The starting design is a 91-residue minibinder that sits against the bacterial esterase Rv1847/MT1895, using one strand and one helix.

Target sequence: MGGLAAAASAAGIVNGGVYCTIIETLASVGGGVWFGDRGHVVGVNNNTDFLRAVREGSLRGVATPIHQGRSQQLWQVQITDEQDRLVARGQVRLQNLTADGAAKA

Starting binder: ERRYRLILTIRRLPGDPHDFIATLEFEEEDDDDDDDDFRVVFEGRFKSEGDRITVDIERKDGKKDDERVDRLKEYAVVIFKTIFILLFLNR

In silico complex, binder last:
Amino acid sequence: MGGLAAAASAAGIVNGGVYCTIIETLASVGGGVWFGDRGHVVGVNNNTDFLRAVREGSLRGVATPIHQGRSQQLWQVQITDEQDRLVARGQVRLQNLTADGAAKA
Amino acid sequence: ERRYRLILTIRRLPGDPHDFIATLEFEEEDDDDDDDDFRVVFEGRFKSEGDRITVDIERKDGKKDDERVDRLKEYAVVIFKTIFILLFLNR
């Protein structure tokens, strides 16, 4: 994909930081939507694997909740290319923070 | 309280290498209720016009008057702003 190629490294390959940021943001938004008015969420771990070099074409990312609990959430995000090949995959752990500022038991 | 999976697609628009379209879908993951599944898709168009970038966000799918749609749009804006930064700060 041309725009993501502009974010690429000097070798013309999409930078791993691009994937980490997309994965973190999708997970944080999904987790925030689920947590809703109870407060907000913050990322406390992002573990991303880079599996295939991509220079151009479309990217598709799918973020799926694995666990959504009282205190924490775990999300999985998979990024694929135009041929549905896995190019990056990550897990993001979120900490739920209630509006009153205290963690719930 | 609803579980959503998120599906993001980013592709280049034909003609101008600096123009992109992104779509973000919120799809409810329903364990027990197949008839009430909620789905909404937002589309963002990113165009370079001289020294500014314009982003137009519009709803493509989903229920028209659902309050969840308005709230989800605010989250979609966050994702689209992040994509904007990634595409234009790393040039």
């Amino acid at each position: 994909m041309g725009g993501l190629a502009a974010a690429a490294s000097a070798a013309g390959i999409v930078n791993g930081g691009v994937y980490c940021t997309i994965i973190e943001t999708l997970a944080s938004v999904g987790g925030g939507v689920w947590f809703g008015d109870r407060g907000h969420v913050v990322g406390v771990n992002n573990n991303t694997d880079f599996l295939r070099a991509v220079r151009e074409g479309s990217l598709r990312g799918v973020a799926t909740p694995i666990h959504q609990g009282r205190s924490q959430q775990l999300w999985q995000v998979q990024i694929t290319d135009e041929q549905d090949r896995l190019v990056a995959r990550g897990q993001v752990r979120l900490q739920n923070l209630t509006a009153d500022g205290a963690a719930k038991a | 309280e609803r579980r959503y999976r998120l599906i993001l697609t980013i592709r280049r628009l034909p003609g101008d290498p600096h123009d992109f379209i992104a779509t973000l879908e919120f799809e409810e993951e329903d364990d027990d209720d197949d008839d009430d599944d909620f789905r909404v898709v937002f589309e963002g168009r990113f165009k370079s016009e001289g020294d500014r970038i314009t982003v137009d966000i519009e709803r493509k799918d989903g229920k028209k008057d659902d309050e969840r749609v308005d709230r989800l749009k605010e989250y979609a804006v966050v994702i689209f702003k992040t994509i904007f930064i990634l595409l234009f700060l790393n040039r």

The strand pairs with an edge strand of the target, with backbone hydrogen bonds from binder L6, L8 and I10 to target A63, G61 and L59. The helix lays binder L72, Y75, I79, T82 and L86 along a largely nonpolar target surface running from V18 to V33. All structures and binding effects described here are computed, and none has been measured. Each candidate is built on the current lead, the best design so far, and compared with it.

The first candidate, R3E+V78L, is predicted to be deleterious. Binder R3 hydrogen-bonds to the backbone of target P65, whereas glutamate only rests against that residue. Position 78 grazes target V29 either way, and binder Y75 loses its hold on target G32. Either replacement could be responsible.

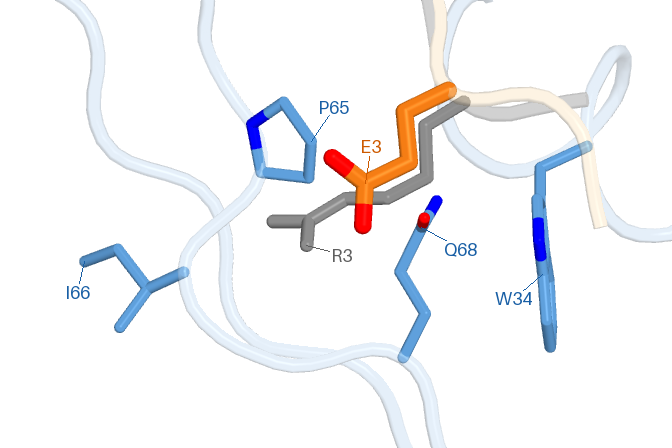
R3E beside target W34, P65, I66 and Q68, with the old side chain gray, the new one orange and target residues blue. These views use one predicted model apiece and draw its polar contacts as dashes; only those that persist from model to model count as bonds in the text.

L6I+N90E is expected to hurt. Binder L6 nestles among target L26, V29, G30 and W75. Isoleucine, which branches closer to the backbone, keeps the strand pairing but loses L26 and W75. That poorer fit may outweigh the new contact between binder E90 and target A7.

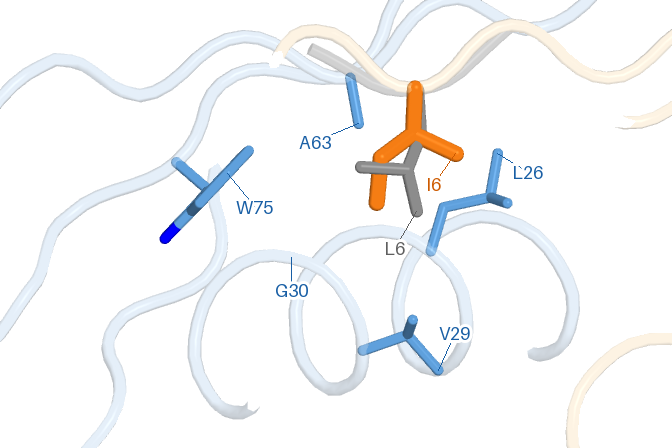
L6I among target L26, V29, G30, A63 and W75.

For L6V+L72Y, the predicted effect is strongly deleterious. The shorter valine keeps the backbone bond to target A63 but none of the leucine's packing, while position 72 meets target V33 as before. Neither candidate isolates position 6, but together they suggest that its side chain needs reach.

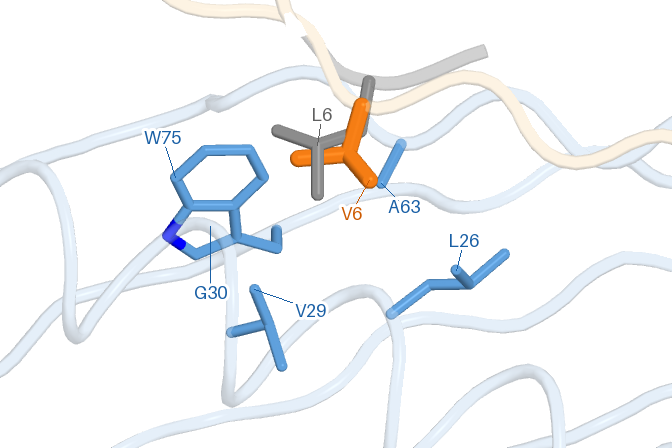
L6V among target L26, V29, G30, A63 and W75.

Y75P is predicted to be beneficial and becomes the current lead. The tyrosine lies across target V29, G32 and V33 and hydrogen-bonds to the G32 backbone, while proline touches only V33. Binder L6 and F26 also lose target V29, but binder I79 gains target L26 and binder I83 gains target I22. Proline often bends a helix, and here it may seat these nonpolar side chains better.

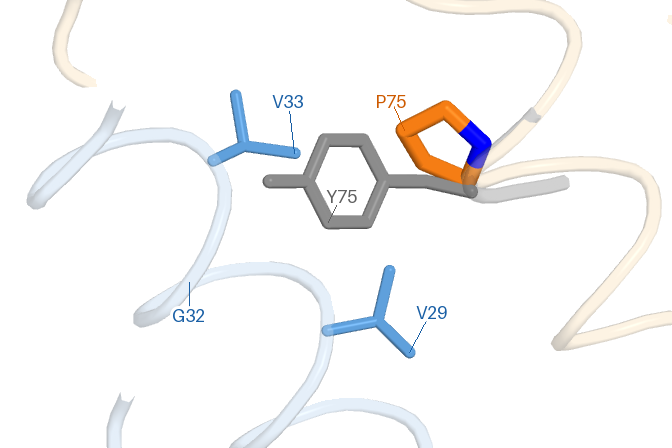
Y75P beside target V29, G32 and V33.

Y4P+F26Y is expected to hurt badly. The binder shifts on the target, with position 4 leaving target V33 for W34, P65, Q68 and W75, and the new Y26 reaching V33. Binder L6 regains target V29 but loses G30 and W75, and binder E67 comes close to the like-charged target D37. The proline's new contacts seem to come at the expense of the original fit.

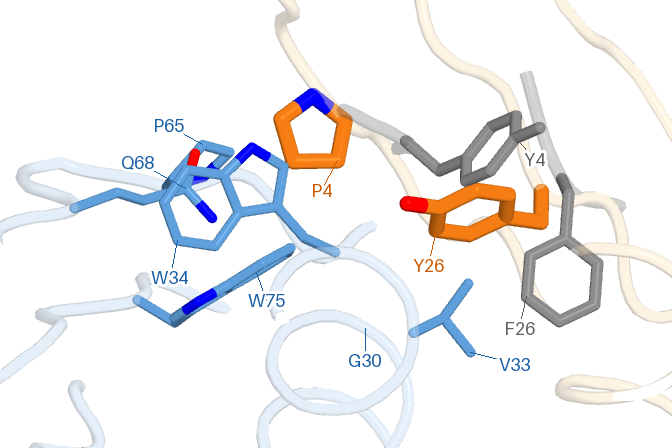
Y4P+F26Y with target G30, V33, W34, P65, Q68 and W75.

Taken alone, F26Y is predicted to be strongly deleterious. Binder F26 has no lasting target contact in the current lead, and tyrosine only brushes target V29. Binder R3, T9 and I83 nevertheless lose target P65, R60 and I22, respectively. The added hydroxyl may be hard to accommodate in nonpolar surroundings.

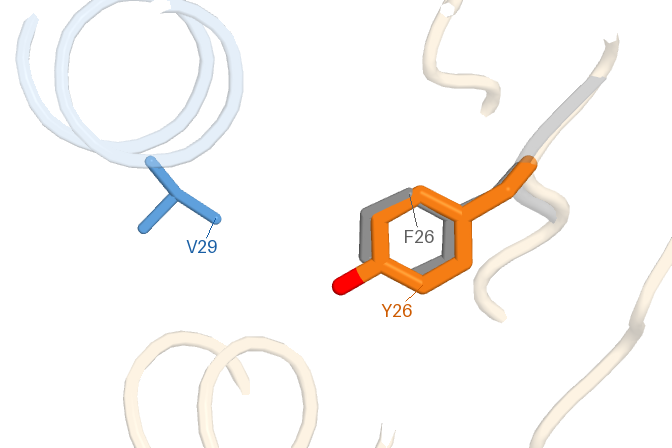
F26Y near target V29.

The pair L8V+T82E is expected to hurt. Position 8 keeps target L26 and its backbone bond to G61, and position 82 stays against target T25. The losses lie along the helix, where binder I83 leaves target I22 and binder N90 gives up target V18 and a hydrogen bond to N15. Either a smaller strand side chain or a charge facing the target helix could unsettle this region.

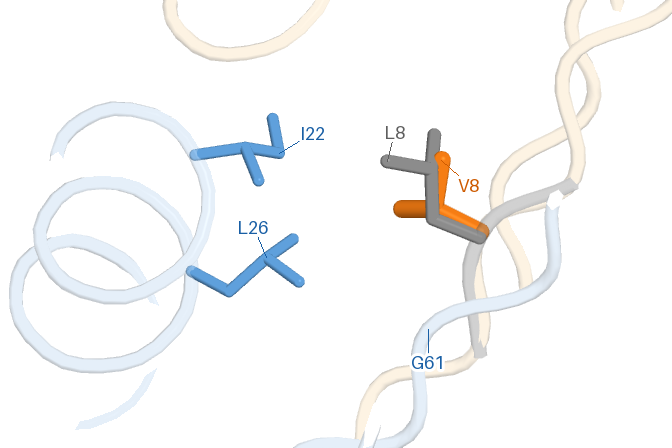
L8V beside target I22, L26 and G61.

With Y4P by itself, the prediction is strongly deleterious. Position 4 trades target V33 for P65, the binder shifts, and its helix loses contacts with target I22 and N15. Proline lacks an amide hydrogen and restricts the backbone, so distortion of the strand could explain why both candidates containing it move.

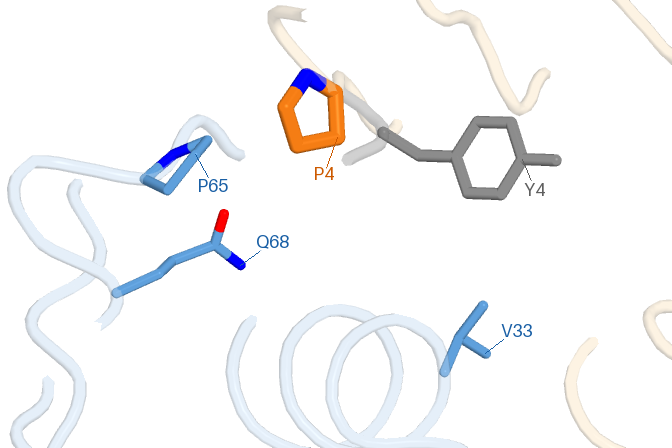
Y4P with target V33, P65 and Q68.

T9E is predicted to be neutral and is not kept. Threonine leans on target R60, whereas glutamate only skims S58, L59 and R60. Placing an acid near that arginine yields no steady salt bridge.

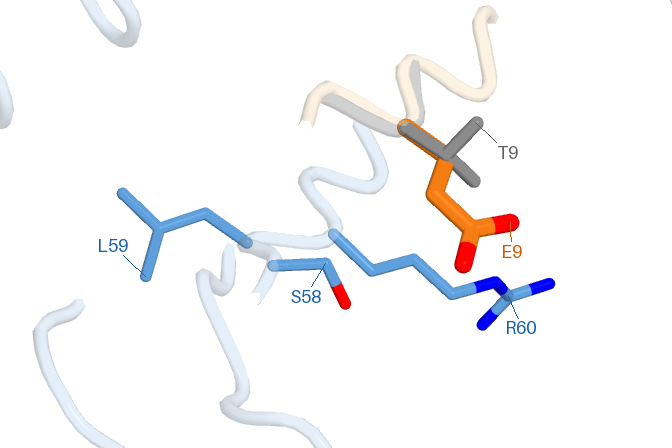
T9E beside target S58, L59 and R60.

P14K+T82A is expected to help, and both replacements join Y75P in the current lead. Binder P14 has no steady partner, but lysine reaches the oppositely charged target E56. Neighboring binder L13 also meets E56 and forms a backbone hydrogen bond with target G57, extending the pairing, although binder T9 and R11 loosen from target R60 and S58. Alanine at 82 retains only a glancing contact with target T25. The better-seated loop is a plausible source of the gain, but neither replacement is tested alone.

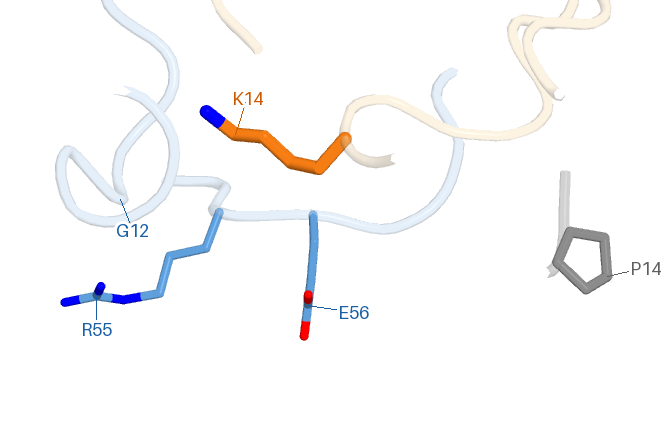
P14K near target G12, R55 and E56, with the old binder laid onto the new pose.

L8V+R11F is predicted to do substantial harm. Valine still meets target L26 and bonds to G61, and position 11 stays at the fringe near target S58. Binder L86 gains target I22, but binder I83 loses it, and the bond from binder N90 to target N15 breaks. The same losses accompany the earlier L8V candidate, hinting that leucine at 8 helps position the helix.

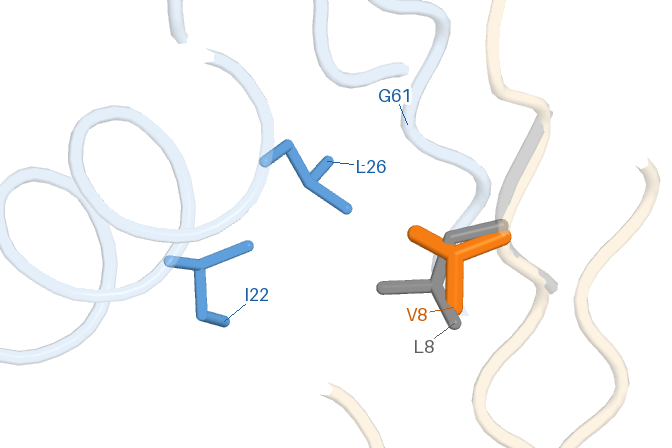
L8V with target I22, L26 and G61.

The replacement L86R is expected to hurt. Arginine keeps target V18 and T21 and adds G17, but binder L13 loses target E56 and its backbone bond to G57. Despite some gains along the strand, a long, charged side chain appears to suit this largely nonpolar patch less well than leucine.

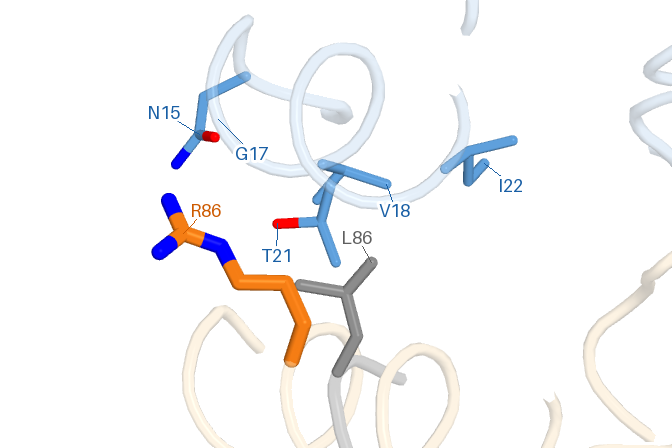
L86R among target N15, G17, V18, T21 and I22.

For I53L, a strongly deleterious effect is predicted. Neither side chain has a steady target contact, yet binder L13 loses target E56 and its bond to G57, and binder R3 leaves target Q68. Direct contacts do not explain this, and altered packing within the binder is one possibility.

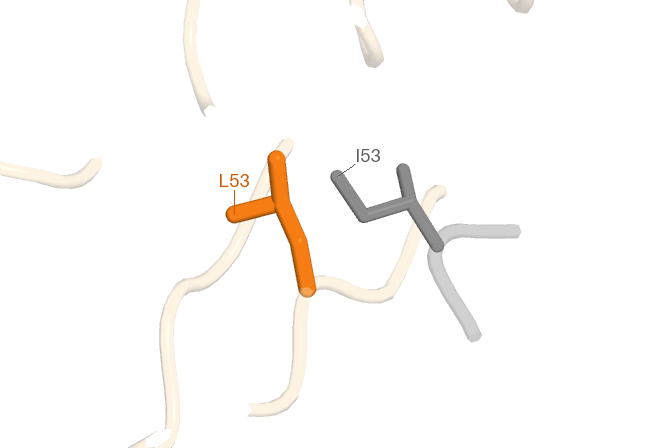
I53L, with the old binder laid onto the new pose and no target residue close enough to draw.

I7V+E29K is expected to hurt considerably. Valine preserves the contacts with target R60 and V62, but lysine loses the one that binder E29 makes with target P65. The binder shifts, bringing its R5 near the like-charged target R60 and drawing its R3 away from target P65 and Q68. The effects of the smaller side chain and the charge reversal cannot be separated.

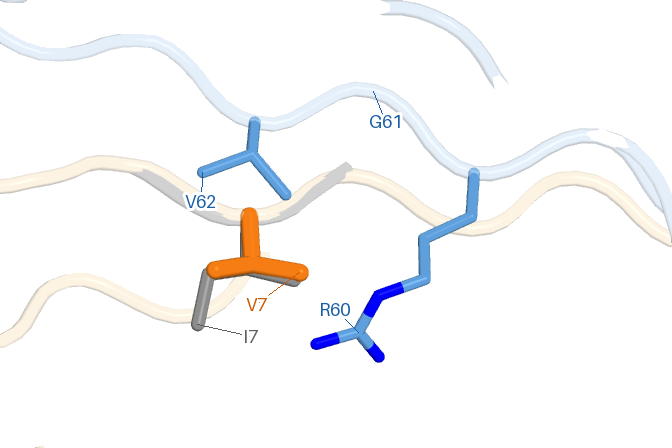
I7V beside target R60, G61 and V62.

S48K+I53L is predicted to be strongly deleterious. Neither position engages the target before or after, but binder L13 again detaches from target E56 and G57. This resembles I53L alone, with no sign that lysine at 48 compensates.

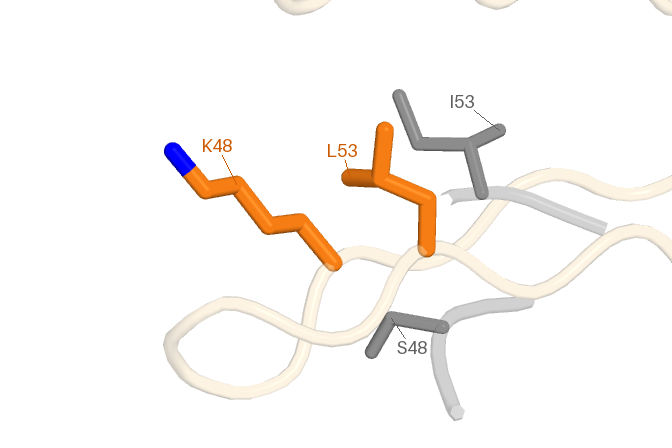
S48K+I53L, with the old binder laid onto the new pose and no target residue close enough to draw.

The prediction for F88V is neutral, and the current lead stands. Neither side chain makes a lasting target contact. Elsewhere, binder E1 gains target W34, and binder R3 exchanges target Q68 for a hydrogen bond to the P65 backbone, with no evident net effect.

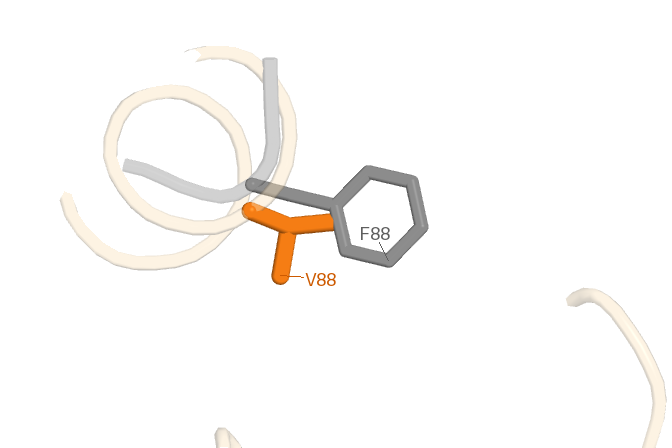
F88V, with no target residue close enough to draw.

The best design overall carries P14K+Y75P+T82A. It is predicted to be a large improvement on the start, and its interface is modelled with confidence.

Final binder: ERRYRLILTIRRLKGDPHDFIATLEFEEEDDDDDDDDFRVVFEGRFKSEGDRITVDIERKDGKKDDERVDRLKEPAVVIFKAIFILLFLNR

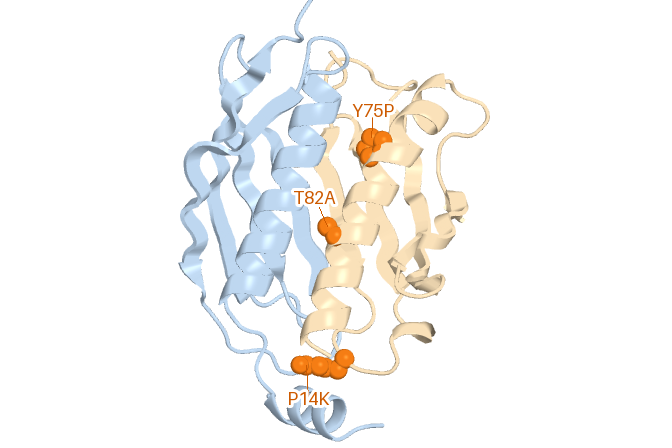
The final complex, with the target pale blue, the binder pale orange and the side chains changed by P14K+Y75P+T82A as orange spheres.

The predictions favor a binder that pairs its backbone with target A63, G61, L59 and G57 through positions 6, 8, 10 and 13, and covers the adjacent target helix with nonpolar side chains. On the strand, they favor tyrosine over proline at 4 and leucine at 6 and 8, with L6 reaching target L26, G30 and W75. On the helix, binder L72, P75, I79, I83 and L86 cover the target from V33 to V18, and binder N90 adds a hydrogen bond to target N15. Lysine at 14, beside target E56, is favored in combination with a small alanine at 82.

The changes to avoid are proline at 4, arginine at 86 and probably beta-branched side chains at 6 or 8, though those appear only alongside other replacements. Binder F26 and I53 are best preserved as well, since even conservative replacements at these positions outside the interface are expected to hurt badly.